# Substitutions in a nanobody designed against a ParE toxin

The target was the ParE toxin of a type II toxin-antitoxin system from an uncultured archaeon: MYRVIYTHVFEKTIKKFKKDKGLVVELKKKIEKLFSNPLIGKPLESPLGNFRSIRVKGKYRLVYKLNENDKELFLVAFGHRKNIYELLVLASRKGELR

The starting binder was a nanobody (VHH): EVQLQASGGGLVQAGGSLRLSCAASGRTFSRNLMAWFRQAPGKEREFVTAISWSGVITSYTDSVKGRFTISRDNAKNTVYLEMNSLKPEDTAVYYCATPRRGYVPFDVSDDDYDYWGQGTQVTVSS

Structure prediction before any mutation:
């Protein structure tokens, strides 16, 4: 079972959804699924191929990455599918994604 | 280094309410998960609840769900635990804690938490 790490970027991206209780419940359920099966997400397209994503409530994406050596799963970002790739590219250019 | 200071404990009758506070100083509070643990006399310290840095993700042990509410005010570097419908079995020293790295708190051993407050006593009389 992987240890799940809540990154600073992830926490920033979920703030705006705090009042959407239904979405938060679904997000938590998907995080729990990643504990037992971290490979259920799909790799993102280049240059973000080190990240994986899964769907949350259809149109949202939870982005994560794995450190298999230490059995760690990093939650990286959460947002609408239309915006998530651009958000990650911008954060990567600012050095906010490690 | 992180310093955590828990307060707000006391003696209360069953069915009553208390609000605990955990004030943090140091650089990691606004970026870290915060948790409450408790230890009853003669028992091992157990997980009670946790809240992520953003406040969006919370978790509760089953015995307190619906009665306890965790919240945080990052501007004040403080985490709160509202305890309602208190029972004698809630009697314990309550500790706040934070890890060096964030993670999900379900069934997490206390040895995954690196920084601990001194604790505050909660006593619930019947």
């Amino acid at each position: 079972m992987y240890r799940v790490i809540y990154t600073h970027v992830f926490e920033k991206t979920i703030k705006k959804f705090k009042k959407d209780k239904g979405l938060v419940v679904e997000l938590k359920k998907k995080i729990e699924k990643l504990f037992s099966n971290p490979l259920i997400g799909k790799p993102l397209e280049s240059p973000l191929g080190n990240f994986r994503s899964i769907r949350v409530k259809g149109k949202y994406r939870l982005v994560y990455k794995l450190n298999e050596n230490d059995k760690e799963l990093f939650l990286v970002a959460f947002g609408h599918r239309k915006n998530i790739y651009e958000l990650l590219v911008l954060a990567s250019r600012k050095g906010e994604l490690r | 280094e992180v310093q955590l200071q828990a307060s707000g404990g006391g003696l209360v009758q069953a069915g009553g309410s208390l609000r605990l506070s955990c004030a943090a100083s140091g650089r990691t509070f606004s970026r870290n998960l915060m948790a409450w643990f408790r230890q009853a006399p003669g028992k091992e310290r157990e997980f009670v609840t946790a809240i992520s840095w953003s406040g969006v993700i919370t978790s509760y042990t089953d015995s307190v769900k619906g009665r306890f509410t965790i919240s945080r005010d990052n501007a004040k570097n403080t985490v709160y635990l509202e305890m309602n419908s208190l029972k004698p079995e809630d009697t314990a020293v309550y500790y706040c804690a934070t890890p060096r790295r964030g993670y999900v708190p379900f069934d997490v051993s206390d040895d995954d938490y690196d920084y601990w407050g001194q604790g505050t006593q909660v006593t619930v009389s019947s």

Residues are numbered sequentially along each chain, not by an antibody numbering scheme. Every structure and outcome here was inferred from computer predictions, not measured.

The site spanned two parts of the target. One was a helical surface, where nonpolar Phe10, Ile14, Val24, Leu27, Ile31 and Phe35 lay among charged residues such as Glu11, Lys18 and Lys28. The other was a strand running from Arg3 to Tyr6, with Glu72 on another strand nearby. The nanobody's CDR2 loop mainly faced the helices and its CDR3 loop mainly faced the strands, while CDR1 reached the target's His8. Each trial was made from, and compared with, the best design so far, called the working design.

Trial 1. Changing the binder's tyrosine 103 to leucine in CDR3 weakened predicted binding. Tyr103 had rested against the target's Arg3, whereas the leucine variant could not be placed on the target with confidence. An aromatic ring offers arginine a flat, electron-rich face that leucine lacks, which may explain the loss. The starting sequence remained the working design.

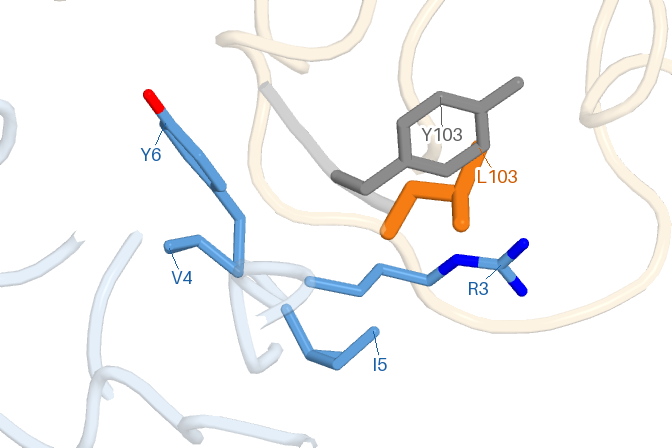
Tyrosine 103 to leucine, laid onto the earlier design's pose near Arg3, Val4, Ile5 and Tyr6, with the old side chain in gray, the new one in orange and target residues in blue. Dashes in these pictures mark polar contacts in a single prediction; some don't hold up in repeat predictions, and the text doesn't count them.

Trial 2. Serine 52 to lysine in CDR2, together with valine 104 to alanine in CDR3, was strongly disfavored by the calculation. Ser52 had touched the target's Tyr6 and hydrogen bonded to its Glu11, and Val104 had lain against Tyr6 and Phe35. No reliable complex emerged. Lysine could complement Glu11 in charge but may have been too long for the space, though the alanine could also have been responsible. Neither was kept.

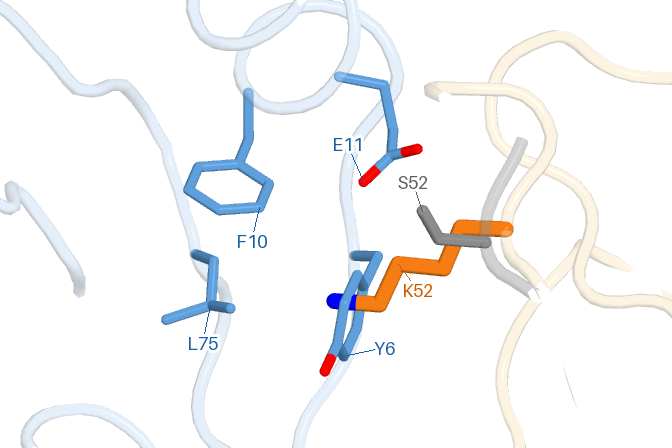
Serine 52 to lysine, overlaid on the earlier design's pose beside the target's Tyr6, Phe10 and Glu11.

Trial 3. Serine 59 to glutamine in CDR2 and glycine 102 to isoleucine in CDR3 underperformed by a wide margin in silico. Ser59 had only grazed the target's Lys28, and Gly102 had skimmed the strand from Val4 to Tyr6. The variant's placement was uncertain. Glycine lets a loop pass very close to another backbone, so a branched side chain may have obstructed that approach, but the glutamine's share was unknown. Both were dropped.

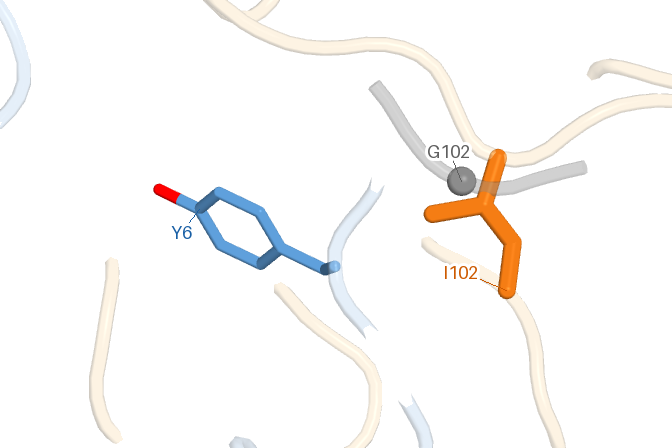
Glycine 102 to isoleucine, next to the target's Tyr6.

Trial 4. With threonine 58 changed to tyrosine in CDR2, predicted binding was much weaker. Thr58 had hydrogen bonded to the target's Lys28 through its backbone, which tyrosine could in principle also do. The contacts therefore did not explain why the variant lacked a dependable pose. Threonine stayed.

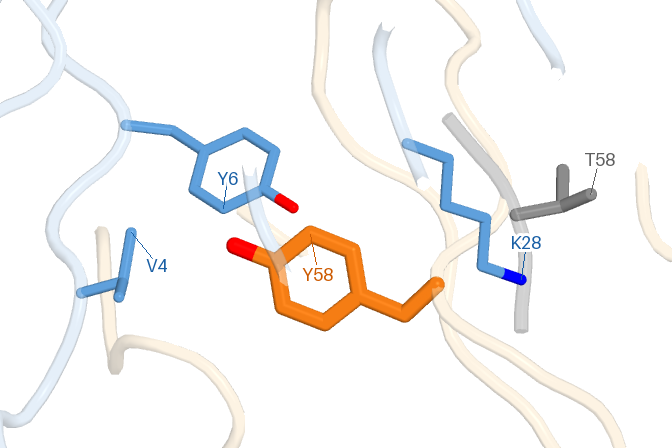
Threonine 58 to tyrosine, superimposed on the earlier design's pose with the target's Val4, Tyr6 and Lys28.

Trial 5. Arginine 31 to serine in CDR1 left predicted binding about the same. Both the long, charged arginine and the small, neutral serine leaned on the target's His8, suggesting that this contact depended little on size or charge. The working design retained arginine.

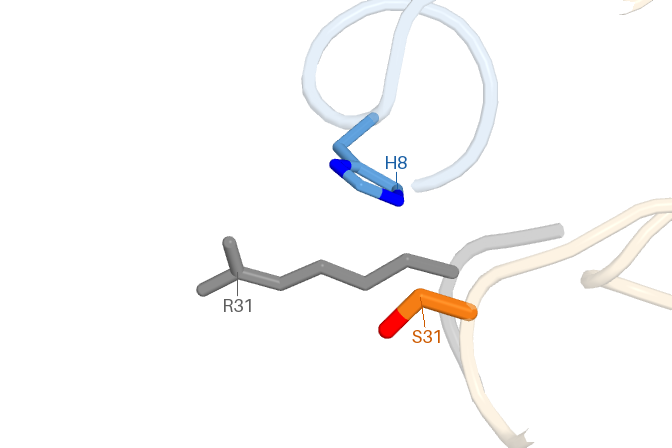
Arginine 31 to serine, beside the target's His8.

Trial 6. The calculation heavily disfavored isoleucine 57 to lysine in CDR2 combined with glycine 102 to valine in CDR3. Ile57 had sat against the target's Tyr6 and Ile14, and the variant found no convincing position on the target. Lysine would have brought a charge into a largely nonpolar patch, while valine added bulk where glycine ran close to the strand. Either could have done the damage, and neither was carried forward.

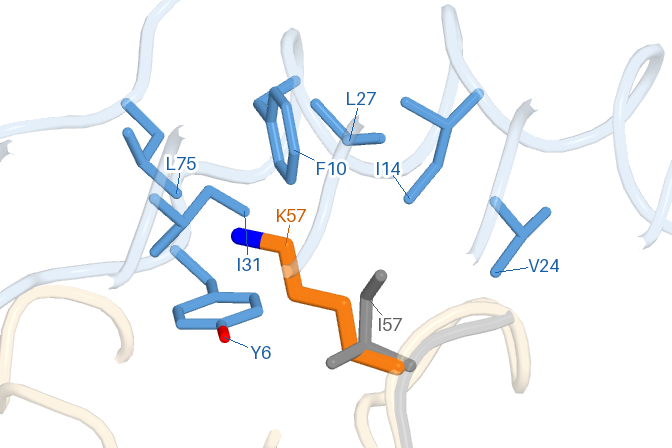
Isoleucine 57 to lysine, laid onto the earlier design's pose among the target's Tyr6, Phe10, Ile14, Val24, Leu27 and Ile31.

Trial 7. Tryptophan 53 to arginine and isoleucine 57 to valine, both in CDR2, made predicted binding far weaker. Trp53 had covered the target's His8, Glu11 and Lys12, with its backbone hydrogen bonded to Glu11. The new complex was too uncertain to read. Arginine might have been repelled by Lys12, and the shorter valine would have offered less surface to Tyr6 and Ile14. The pair was discarded.

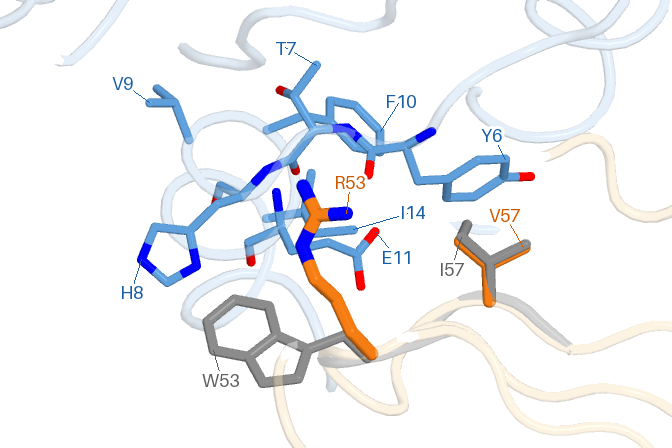
Tryptophan 53 to arginine and isoleucine 57 to valine, overlaid on the earlier design's pose near the target's Tyr6, His8, Phe10, Glu11 and Ile14.

Trial 8. Valine 56 to tryptophan in CDR2 underperformed severely in silico. Val56 had nestled among the target's Ile14, Lys18 and Val24, but the tryptophan variant had no trustworthy binding geometry. This spot probably suited a compact nonpolar group and could not accommodate a double ring. Valine remained.

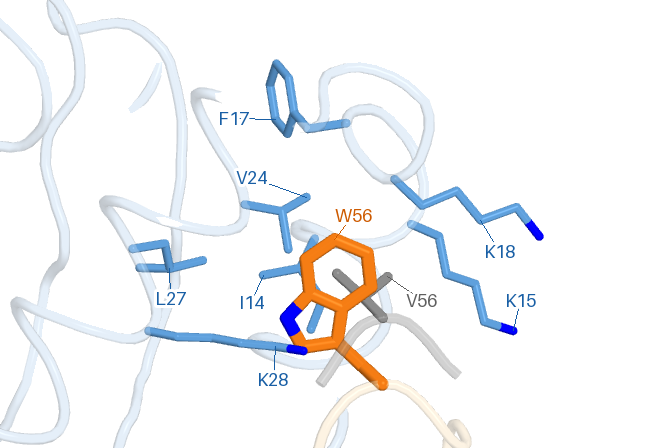
Valine 56 to tryptophan, surrounded by the target's Ile14, Lys15, Lys18 and Val24.

Trial 9. Arginine 101 to isoleucine and glycine 102 to phenylalanine, neighbors in CDR3, were disfavored by the calculation. Arg101 had formed a salt bridge with the target's Glu72, which isoleucine cannot make, and phenylalanine put a ring where glycine had brushed the strand. With no well-defined complex, the lost charge could not be separated from the added bulk. The working design was unchanged.

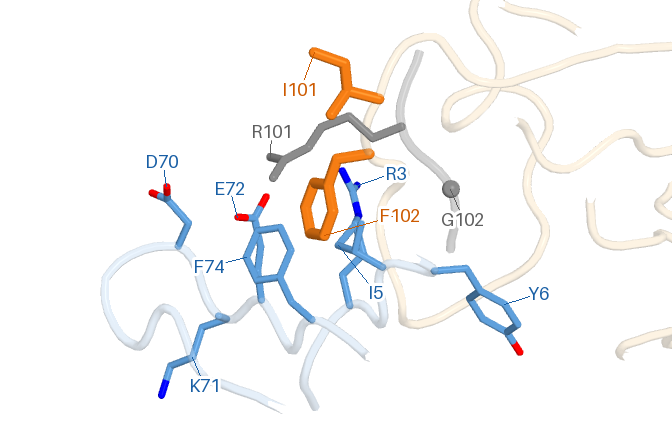
Arginine 101 to isoleucine and glycine 102 to phenylalanine, superimposed on the earlier design's pose near the target's Arg3, Ile5, Tyr6, Glu72 and Phe74.

Trial 10. Serine 52 to asparagine in CDR2 strengthened predicted binding. Like serine, Asn52 touched the target's Tyr6 and hydrogen bonded to Glu11. The differences lay elsewhere: the binder's Ile57 gained contact with Lys28 and Arg101 made a backbone hydrogen bond with Arg3, while Trp53 lost contact with His8 and Lys12. A slightly longer but still compact hydrogen bond donor may have let the loops settle differently. This variant became the working design.

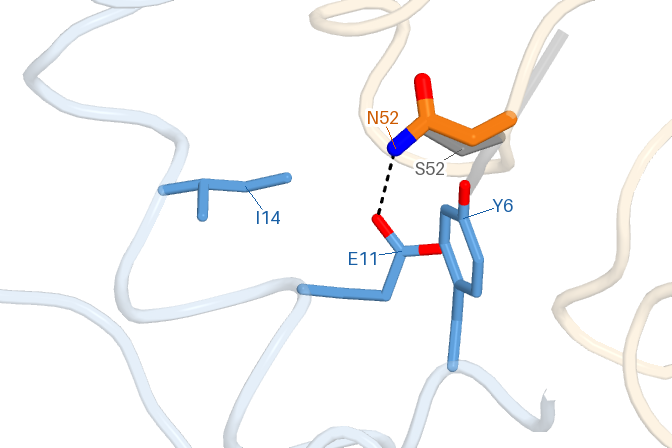
Serine 52 to asparagine, with the target's Tyr6, Glu11 and Ile14.

Trial 11. Predicted binding fell sharply when valine 108 was changed to aspartate in CDR3. Val108 had no consistent contact with the target, so the interface gave no direct reason for the variant's uncertain placement. One possibility is that valine supported the loop's own shape, which another negative charge in an already acidic stretch disturbed. The substitution was not kept.

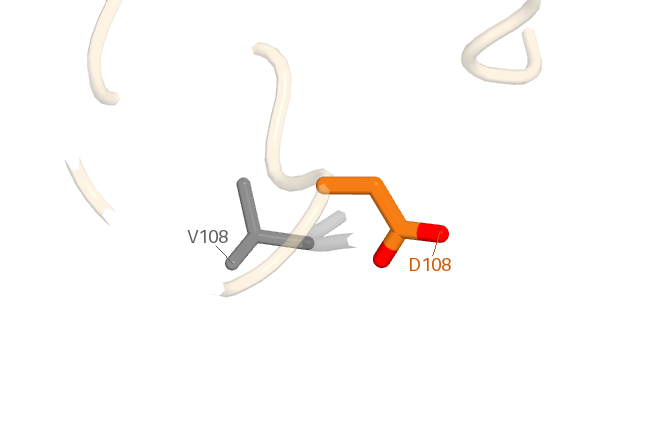
Valine 108 to aspartate, with no target residue close enough to be drawn.

Trial 12. Isoleucine 57 to phenylalanine in CDR2, paired with aspartate 107 to glutamine in CDR3, outperformed the working design in silico. Ile57 had by then been touching the target's Tyr6, Phe10, Ile14 and Lys28. Phe57 traded the Lys28 contact for Val24, Leu27 and Ile31, reaching further into the nonpolar patch between the helices. Position 107 made no lasting target contact with either residue. CDR3 also shifted: Val104 replaced Tyr103 as the backbone partner of the target's Val4, and Tyr103 settled against Arg3 and Ile5. Meanwhile Arg101 lost its backbone bond with Arg3, and Pro105 left Phe35. Fuller packing by the ring was a plausible cause, though it was not tested alone. Both substitutions were carried forward.

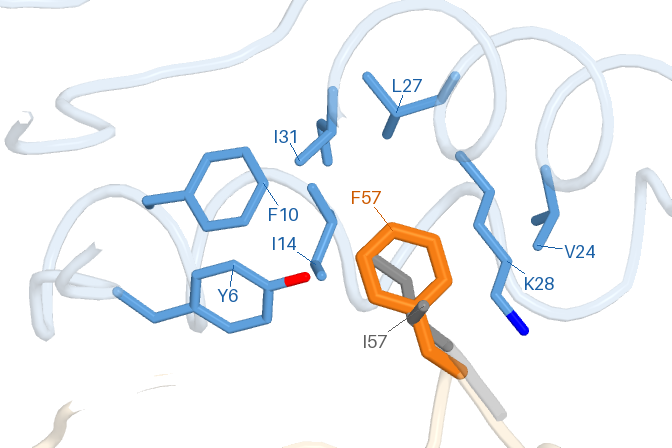
Isoleucine 57 to phenylalanine, among the target's Tyr6, Phe10, Ile14, Val24, Leu27, Lys28 and Ile31.

Trial 13. Valine 56 to aspartate in CDR2 was strongly disfavored by the calculation. Valine's contacts with the target's Ile14, Lys18 and Val24 gave way to an unreliable pose. The nearby lysines might seem to invite an acid, but aspartate would also have had to shed water against Ile14 and Val24. Taken with the tryptophan result, this suggested that the position needed to be both small and nonpolar. Valine was retained.

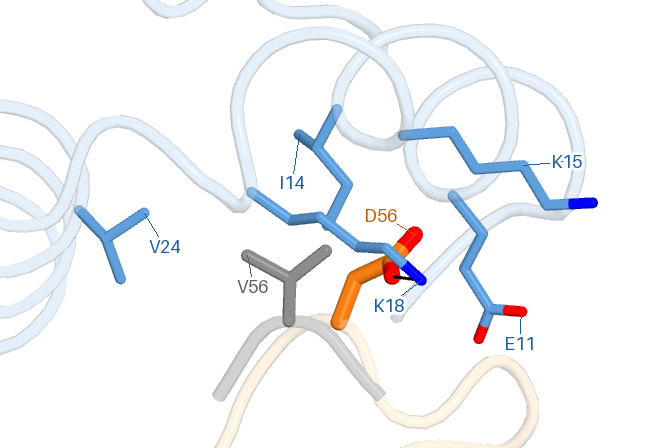
Valine 56 to aspartate, near the target's Glu11, Ile14, Lys15, Lys18 and Val24.

Trial 14. Valine 104 to leucine and phenylalanine 106 to isoleucine, both in CDR3, gave weaker predicted binding. Val104 had lain against the target's Val4 and Tyr6, with a backbone-to-backbone hydrogen bond to Val4. Leu104 kept Tyr6 and reached Ile31 and Phe35, but lost Val4 and that bond. Ile106 still touched Phe35, as Phe106 had, and added Glu32. Elsewhere, the binder's Arg101 met Ile5 and Tyr103 hydrogen bonded to Arg3. These additions apparently did not make up for the lost backbone pairing, the lost aromatic ring, or both. Neither substitution was adopted.

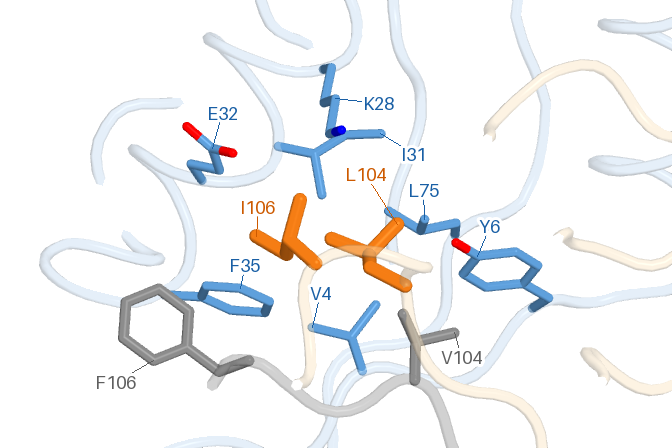
Valine 104 to leucine and phenylalanine 106 to isoleucine, with the target's Val4, Tyr6, Ile31, Glu32 and Phe35.

Trial 15. With valine 104 changed to serine and aspartate 110 to glutamate in CDR3, predicted binding was much stronger. Ser104 preserved valine's backbone bond with the target's Val4 and its packing against Val4 and Tyr6, and it added a hydrogen bond to Tyr6. The binder's Gln107 also came to rest on Val4. Position 110 stayed clear of the target before and after. A small hydroxyl side chain seemed well suited to this close approach to the strand, although an indirect effect of the glutamate could not be excluded. Both entered the working design.

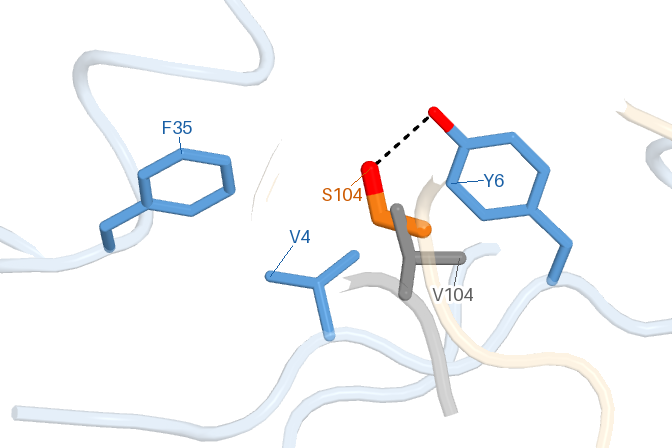
Valine 104 to serine, beside the target's Val4, Tyr6 and Phe35.

Trial 16. Arginine 101 to glutamine together with glutamine 107 to isoleucine, both in CDR3, underperformed greatly in silico. Arg101 had paired with the target's Glu72. Gln107 had by now hydrogen bonded to the backbone of Tyr2 and Val4 while lying against Val4 and Phe35. Neither replacement held a stable target contact, and the binder's Asp112 also lost its salt bridge with Arg3. Removing a charge and a hydrogen-bonding amide together probably loosened CDR3 from the strands, though their separate costs were unknown. Both were rejected.

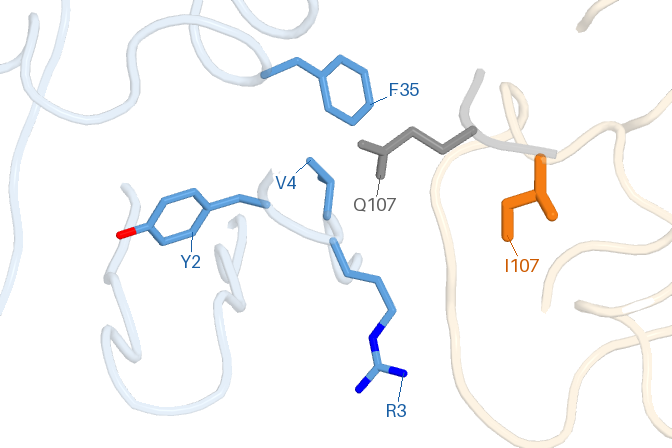
Glutamine 107 to isoleucine, near the target's Tyr2, Arg3, Val4 and Phe35.

The best design overall came from trial 15 and carried Asn52, Phe57, Ser104, Gln107 and Glu110. It far outperformed the starting nanobody in silico, and its interface was predicted with confidence.

Its sequence was: EVQLQASGGGLVQAGGSLRLSCAASGRTFSRNLMAWFRQAPGKEREFVTAINWSGVFTSYTDSVKGRFTISRDNAKNTVYLEMNSLKPEDTAVYYCATPRRGYSPFQVSEDDYDYWGQGTQVTVSS

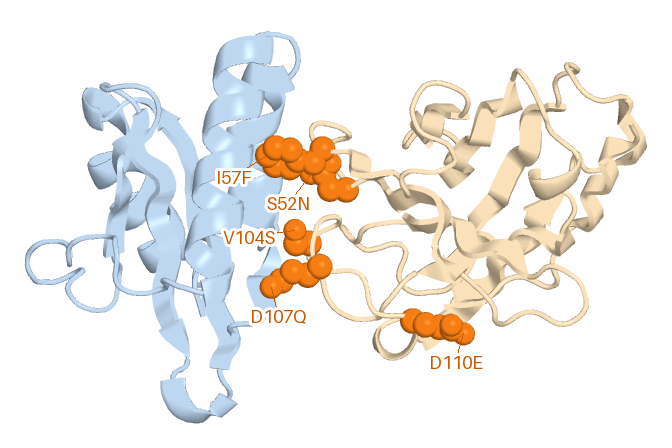
The whole final complex, with the target in pale blue, the binder in pale orange and the side chains that differ from the start as orange spheres.

On the target's helices, the predictions favored a binder that combined hydrogen bonds with closely fitted nonpolar packing. Compact polar residues, Asn52 and Ser54, bonded to the target's Glu11, as did the backbone of Trp53. Position 56 suited a small nonpolar side chain against Ile14 and Val24, while position 57 accommodated an aromatic ring in the patch lined by Tyr6, Phe10, Ile14, Val24, Leu27 and Ile31.

Along the target's strand, the predictions favored a CDR3 that lay close enough to pair backbones, with Gly102 bonded to Tyr6 and a small, polar Ser104 bonded to both Val4 and Tyr6. Aromatic Tyr103 covered Arg3 and Ile5, Phe106 met Phe35, and the amide of Gln107 reached the backbone of Tyr2 and Val4. The binder's Arg101 and Asp112 supplied opposite charges for Glu72 and Arg3.

The calculations argued against tryptophan or aspartate at binder position 56, tyrosine at 58, leucine at 103 and aspartate at 108. They also disfavored every variant that replaced Gly102 or removed the charge of Arg101, although those changes were only tested alongside others.